Designing a minibinder against 8-oxo-dGTP diphosphatase

The target is 8-oxo-dGTP diphosphatase from Actinomycetota.

Target sequence: MTGVVVGAAIIRAGRVLAQQRSFPSECAGRWEFPGGRVEPGESERAAVVRECHEELGVAVSPGRLIGGDLPLANGMVLRVYTASLDDPASEPAAVEHRAVRWVAASELDELPWLDADLALLPDLRALLS

Starting binder sequence: NKNLTPRERKKEKKKFKIRRRTRFYRKILDLFDQIEIRKEKKVEETKGSKEGEKAKEELRETKEFREEVKKAMDENLKELKEELEKI

A model of the two together, with the target as the first chain:
């Protein structure tokens, strides 16, 4: 299976936004970045904007790709972009996830990340420092 | 857009909810794909042992659960679409 899944590393005041999964049970309690599949005819940056709107109710401006191509077990590739809130006062809200959290660099290792997102932590640590 | 009646706004909110729910369900099914691949590897790695028999059962249970979840997802989307039709 070929395809791209995008993720958004939304940065605010030295912290990145993470979402905690509630389902399926094998992933419950694990943390990940907002995101999803790129749709036919959609750019990766447009997918980041769409996913943040759908998953968190916020408008973002995508920045640069971090960490390169991150392989997923199903043959897809995860590509994570930095992003900033268009309105810094907007508050992301979990729509389908258990929780959201603004995570500092020193806190990154404290969270049980999904395996694919775990690979991004060194790049995030460098970005947030 | 800005000139939408209350009924039209309700329809647009429901359409948005349906699209969001559909993508969320797709993401869960993609996670099931990844989980099954890991369990398939475990079955192969433990072939011929008591651990391997347990791994086979866990994979079977995951596949069965996935099918139940997919059925529930399909039903929920159908219900939401029917609600949209009534607006």

All structures and changes in binding described here are computed predictions, not laboratory measurements.

Q: The starting binder is the first parent sequence. What does R20V, in its first helix, do in trial 1?

A: Predicted binding is greatly reduced, and the parent sequence stays. Binder R20 lies against target E54 and V95 and forms a salt bridge with target E96. With valine, the binder cannot be placed reliably, so there are no new contacts to compare. A short, uncharged side chain presumably cannot replace arginine on this acidic surface.

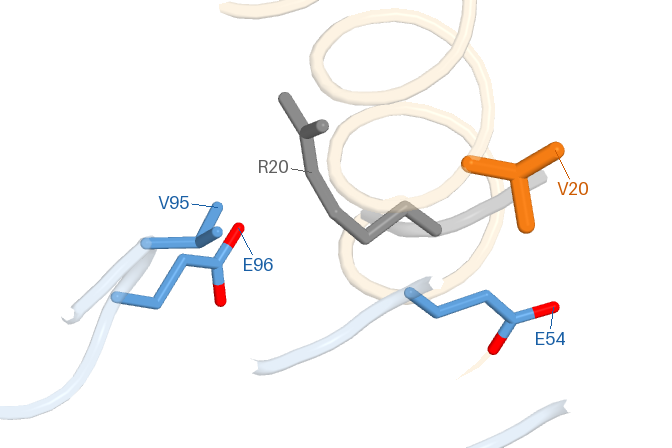
R20V beside target E54, V95 and E96, with the old side chain in gray, the new one in orange and target residues in blue. Only one of the repeated predictions is pictured each time, with dashes for its possible hydrogen bonds; the text goes by what most predictions agree on, which may be fewer bonds.

Q: Trial 2 puts an aromatic ring in the first helix with I28Y. How does it fare?

A: The mutation is predicted to weaken binding sharply and is dropped. Binder I28 rests against target F23, whereas the tyrosine variant yields no trustworthy arrangement of the complex. Aromatic rings often pair well, but tyrosine may be too bulky for this space.

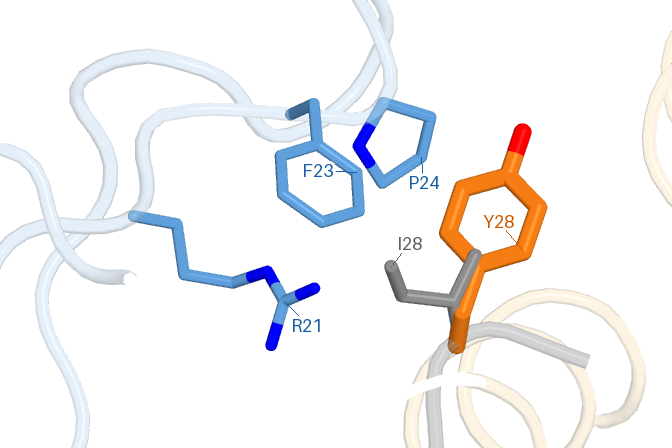
I28Y with target R21, F23 and P24.

Q: What happens in trial 3, when F65E exchanges a ring in the second helix for an acid?

A: Predicted binding is greatly improved, and F65E enters the parent sequence. Binder F65 contacts target F23, while E65 sits against target P24 and S25 and hydrogen bonds to the backbone and side chain of S25. These directional bonds probably anchor the second helix better than the ring does. Nearby contacts shift too: binder F24 gains target F23 and binder I28 gains target P24, while binder L31 loses target C27 and binder V69 loses target F23.

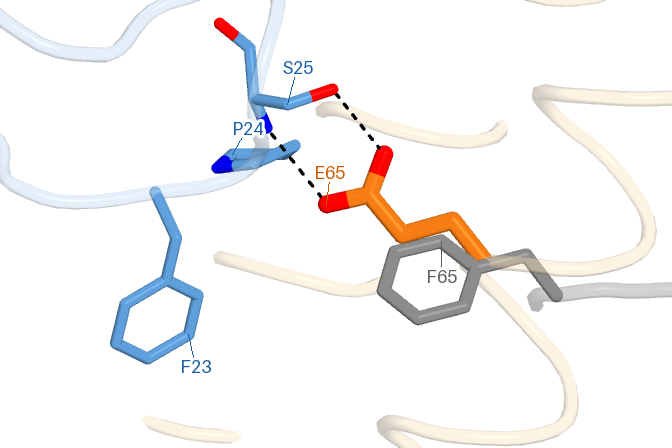
F65E with target F23, P24 and S25.

Q: Trial 4 tests R23K in the first helix. What comes of trading one positive residue for another?

A: Predicted binding is reduced, so R23 stays. Either binder residue forms salt bridges with target E39 and E54 near the like charge of target R50. Lysine, however, lacks arginine's close fit against target R50 and E54, and binder F24 loses touch with target F23. Arginine's shape appears to matter as well as its charge.

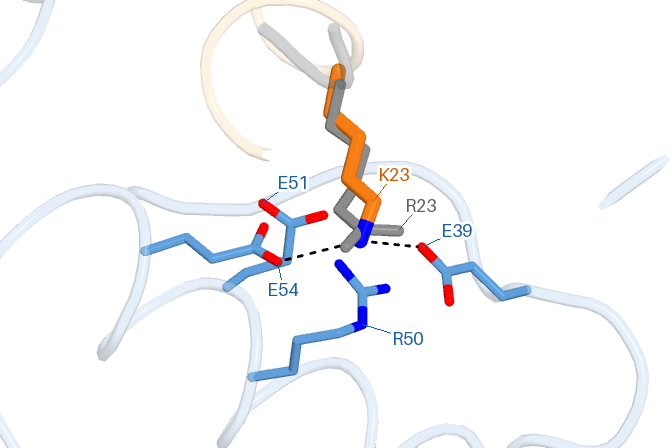
R23K with target E39, R50, E51 and E54.

Q: And R23Y at the same position, in trial 5?

A: A large loss of binding is predicted, and the mutation is discarded. Binder Y23 only grazes target E39, R50 and E54, without arginine's salt bridges. The bridge from binder R20 to target E96 also disappears. A neutral ring seems poorly suited to this cluster of charges.

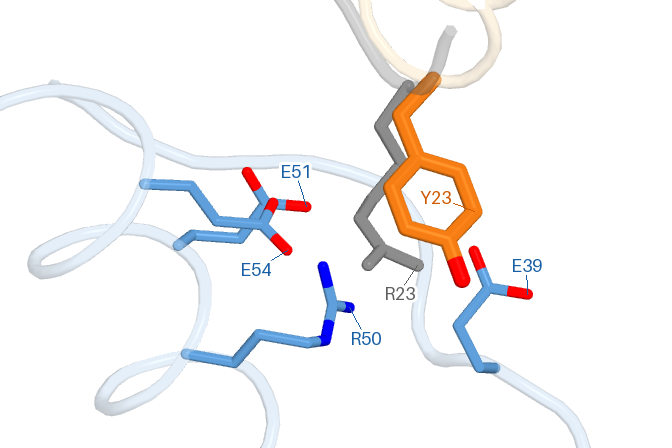
R23Y with target E39, R50, E51 and E54.

Q: Trial 6 removes a positive charge from the first helix with R26Q. What is the effect?

A: Predicted binding is essentially unchanged, and the parent sequence keeps R26. That arginine lies against the similarly charged target R37 and forms a salt bridge with target E39. Glutamine still touches target R37 but has neither charge interaction, and binder Q34 picks up target L72. The charge at this position may have little net value.

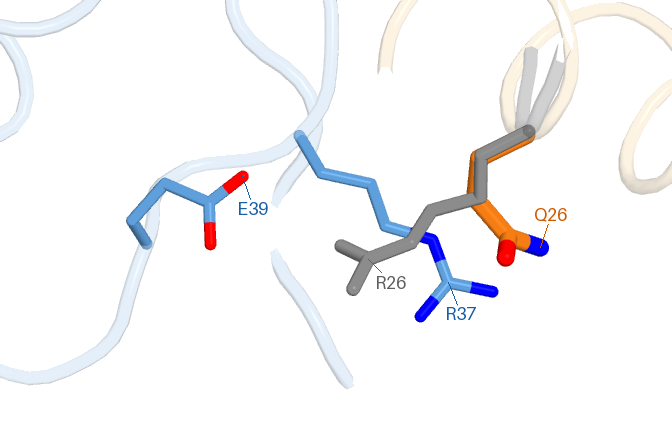
R26Q with target R37 and E39.

Q: How does R38K, farther along the first helix, perform in trial 7?

A: It leaves predicted binding about the same and is not adopted. Binder R38 only brushes target A73, whereas K38 settles against it and forms a salt bridge with target D115. The contacts look more favorable, so they do not explain the flat result.

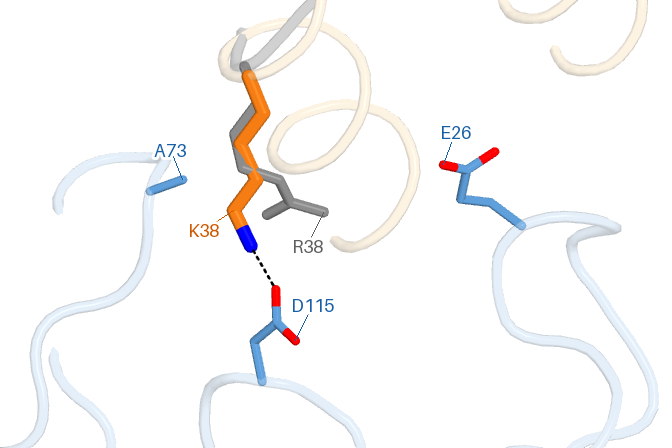
R38K with target E26, A73 and D115.

Q: In trial 8, Q34Y replaces an amide in the first helix with a ring. What follows?

A: Binding is predicted to weaken, and Q34 remains. Binder Q34 contacts target A73 and N74, while tyrosine contacts target L72 and N74. Binder I35 loses target P24, although binder K27 gains a salt bridge with target E51. The larger side chain may nudge the helix into a poorer fit.

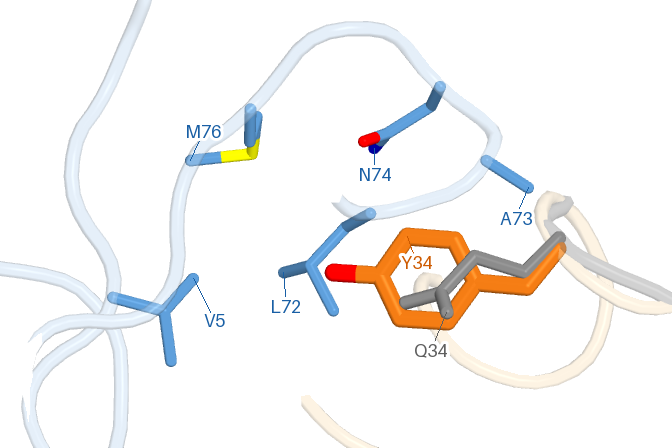
Q34Y with target V5, L72, A73, N74 and M76.

Q: What does R19F, also in the first helix, do in trial 9?

A: Predicted binding falls steeply, and the mutation is rejected. Binder R19 has no consistent partner on the target, and phenylalanine only skims target E54. Among the changes nearby, binder F16 loses its contact with target E54 and binder R23 its close fit against target R50. The harm may therefore be indirect, though the contacts do not fully explain its size.

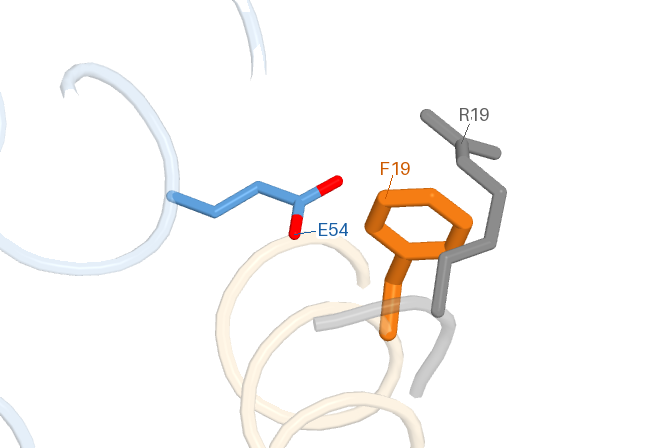
R19F with target E54.

Q: Trial 10 replaces a hydrophobic residue with a small acid, I28D. How does the binder respond?

A: I28D is predicted to strengthen binding and joins F65E in the parent sequence. Isoleucine touches target F23 and P24. Aspartate keeps the F23 contact and adds a salt bridge with target R21, while binder F24 moves from target F23 to H97. A compact acid probably suits a site with a positive charge beside its nonpolar surface.

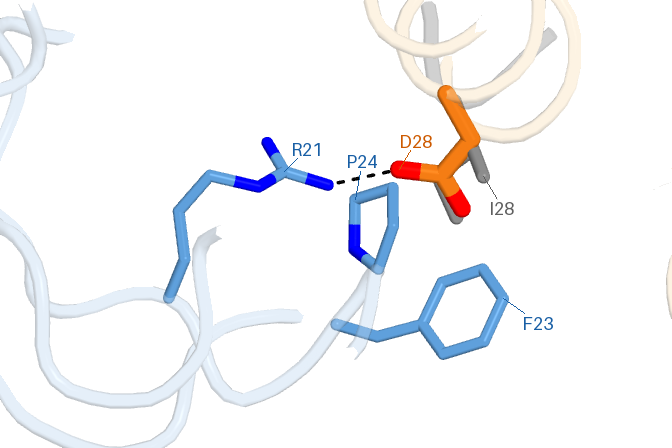
I28D with target R21, F23 and P24.

Q: What does R38K do in this new parent sequence, in trial 11?

A: Predicted binding is practically unchanged, so R38 stays. Here binder R38 already touches target D115 and forms a salt bridge with it. Lysine keeps the bridge and leans on target A73 instead, suggesting that the two residues serve about equally well.

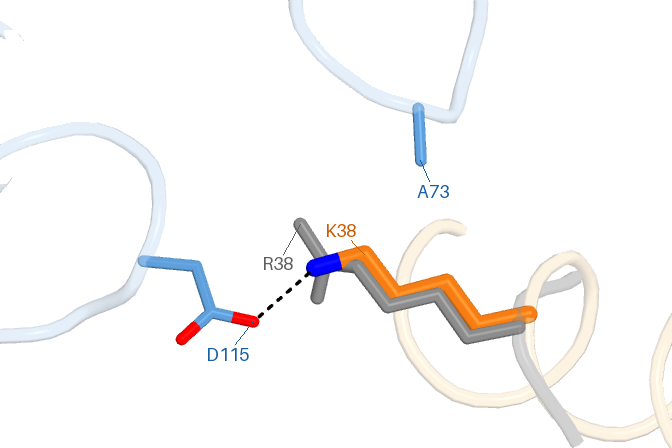
R38K with target A73 and D115.

Q: Trial 12 shortens a side chain in the second helix with V69A. What is the result?

A: Predicted binding is improved, and V69A is carried forward with I28D and F65E. Binder V69 touches target F23 in the current parent sequence, and so does alanine. The gains lie elsewhere, with binder F24 reaching target E55 and binder L31 regaining target C27. The smaller residue may let the binder settle more closely.

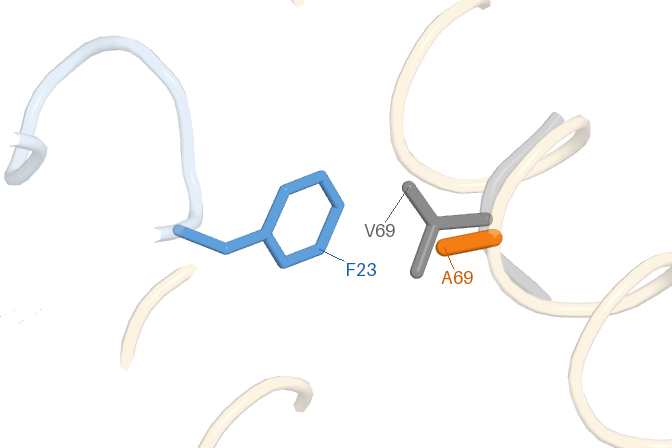
V69A with target F23.

Q: How does a polar amide at binder position 20, R20N, fare in trial 13?

A: It reduces predicted binding and is set aside. Asparagine stays in contact with target E54 but loses target V95 and the salt bridge to target E96. Binder E65 also slips off target P24. Together with R20V, this suggests that the position needs arginine's reach, its charge or both.

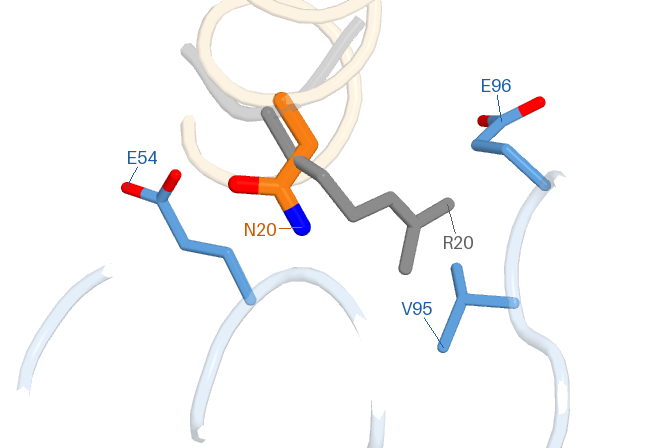
R20N with target E54, V95 and E96.

Q: Trial 14 reverses a charge in the second helix with K50E. What happens?

A: There is no appreciable change in predicted binding, and the parent sequence stands. Neither lysine nor glutamate makes a lasting contact with the target from here, which probably explains the tolerance. Binder E65 loses target P24, apparently at little cost.

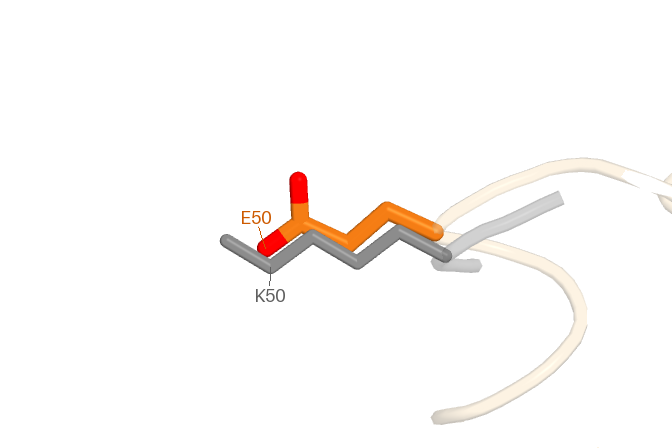
K50E, with no target residue near enough to be drawn.

Q: With I28D and V69A now present, what does R26Q do in trial 15?

A: Predicted binding again holds about level, and the mutation is not kept. Glutamine preserves the contact with target R37 and removes the pairing of like charges, while binder F24 loses target E55. This time arginine has no salt bridge to give up, so any repulsion from target R37 seems a minor burden.

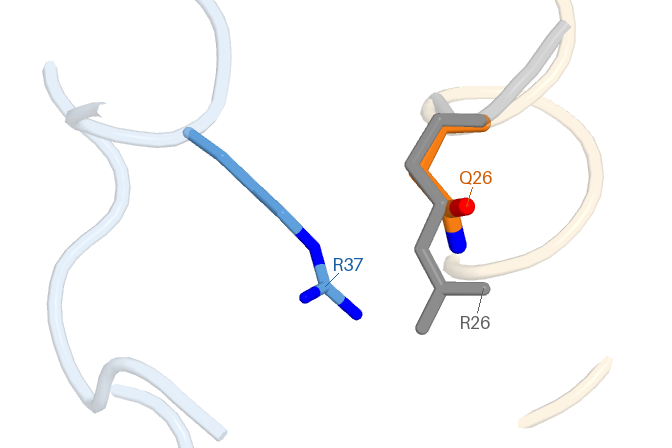
R26Q with target R37.

Q: Trial 16 introduces histidine with R23H. How does it compare with the parent sequence?

A: R23H is predicted to weaken binding, so arginine is retained. Histidine hydrogen bonds to target E51 and E55 and lies against target E54 and E55, but lacks the salt bridges to target E39 and E54. Binder R20 loses its bridge to target E96, while binder R19 gains one to target E54. The new interactions apparently do not make up for those lost.

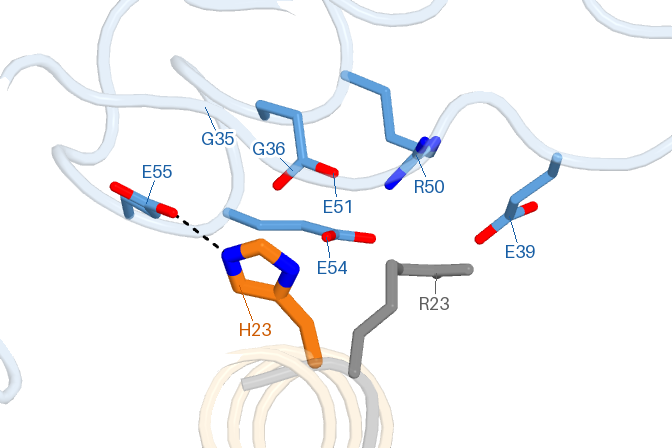
R23H with target G35, G36, E39, R50, E51, E54 and E55.

Q: What is the effect of F24P, within the first helix, in trial 17?

A: Predicted binding is severely reduced, and F24 stays. Its ring contacts target R21, E55, E96 and H97, of which proline keeps only E96. Binder R20 also loses target E54, V95 and E96, although binder R19 forms salt bridges with target E39 and E54. Proline lacks the backbone hydrogen that a helix uses for bonding, so distortion may compound the loss of the ring.

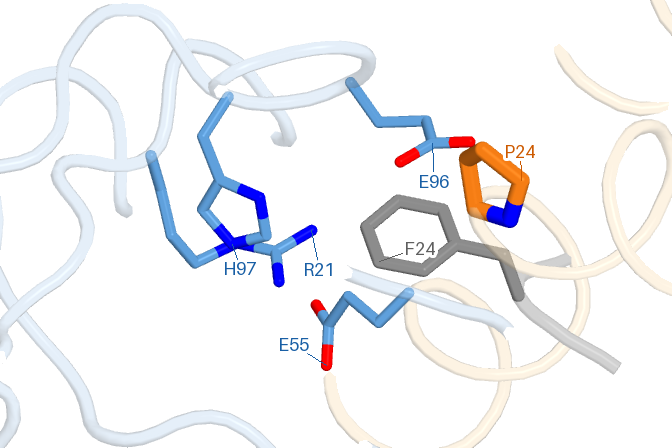
F24P with target R21, E55, E96 and H97.

Q: Trial 18 trims binder position 28 to a methyl group with D28A. What follows?

A: Predicted binding is reduced, and the parent sequence keeps D28. Alanine still touches target F23 but cannot form the salt bridge with target R21. Binder F24 loses target E55 and binder E65 loses target F23 and P24, while binder M73 gains target F23. This supports the inference that aspartate contributes through its charge, beyond simply being small.

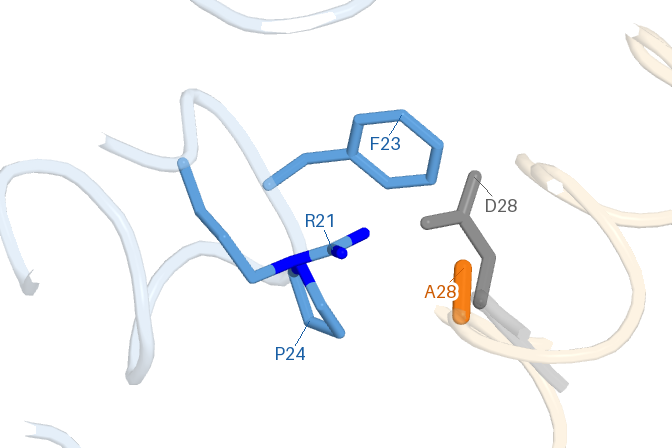
D28A with target R21, F23 and P24.

The best design overall comes from trial 12 and carries I28D/F65E/V69A. Its predicted binding is greatly improved over the start, and its interface is modelled with confidence.

Final binder sequence: NKNLTPRERKKEKKKFKIRRRTRFYRKDLDLFDQIEIRKEKKVEETKGSKEGEKAKEELRETKEEREEAKKAMDENLKELKEELEKI

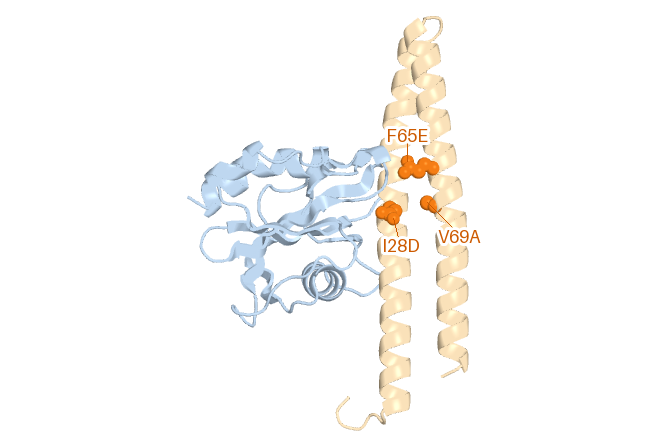
The whole final complex, with the target in pale blue, the binder in pale orange and the side chains of I28D/F65E/V69A as orange spheres.

The predictions favor a binder whose first helix presents long, positive side chains to the target's glutamates. Binder R20 pairs with target E96, and binder R23 with target E39 and E54. Every replacement tried at these positions reduces predicted binding, even lysine at 23. Beside them, binder F24 spreads its ring across target R21, E55, E96 and H97, though it is compared only with proline. The modelled interface also includes untested salt bridges from binder K27 to target E32 and E55 and from binder D30 to target R37, along with nonpolar contacts from binder L31, F32 and I35 around target P24.

Around target R21 and F23 to S25, the predictions favor well-placed acids and little bulk: aspartate at binder position 28 for target R21, glutamate at 65 for hydrogen bonds to target S25, and alanine at 69 against target F23. Binder positions 26, 38 and 50 tolerate the mutations tried. The changes to avoid, as far as predicted binding goes, are replacing binder R20 or R23, placing proline at 24, and adding the aromatic bulk of R19F, I28Y or Q34Y.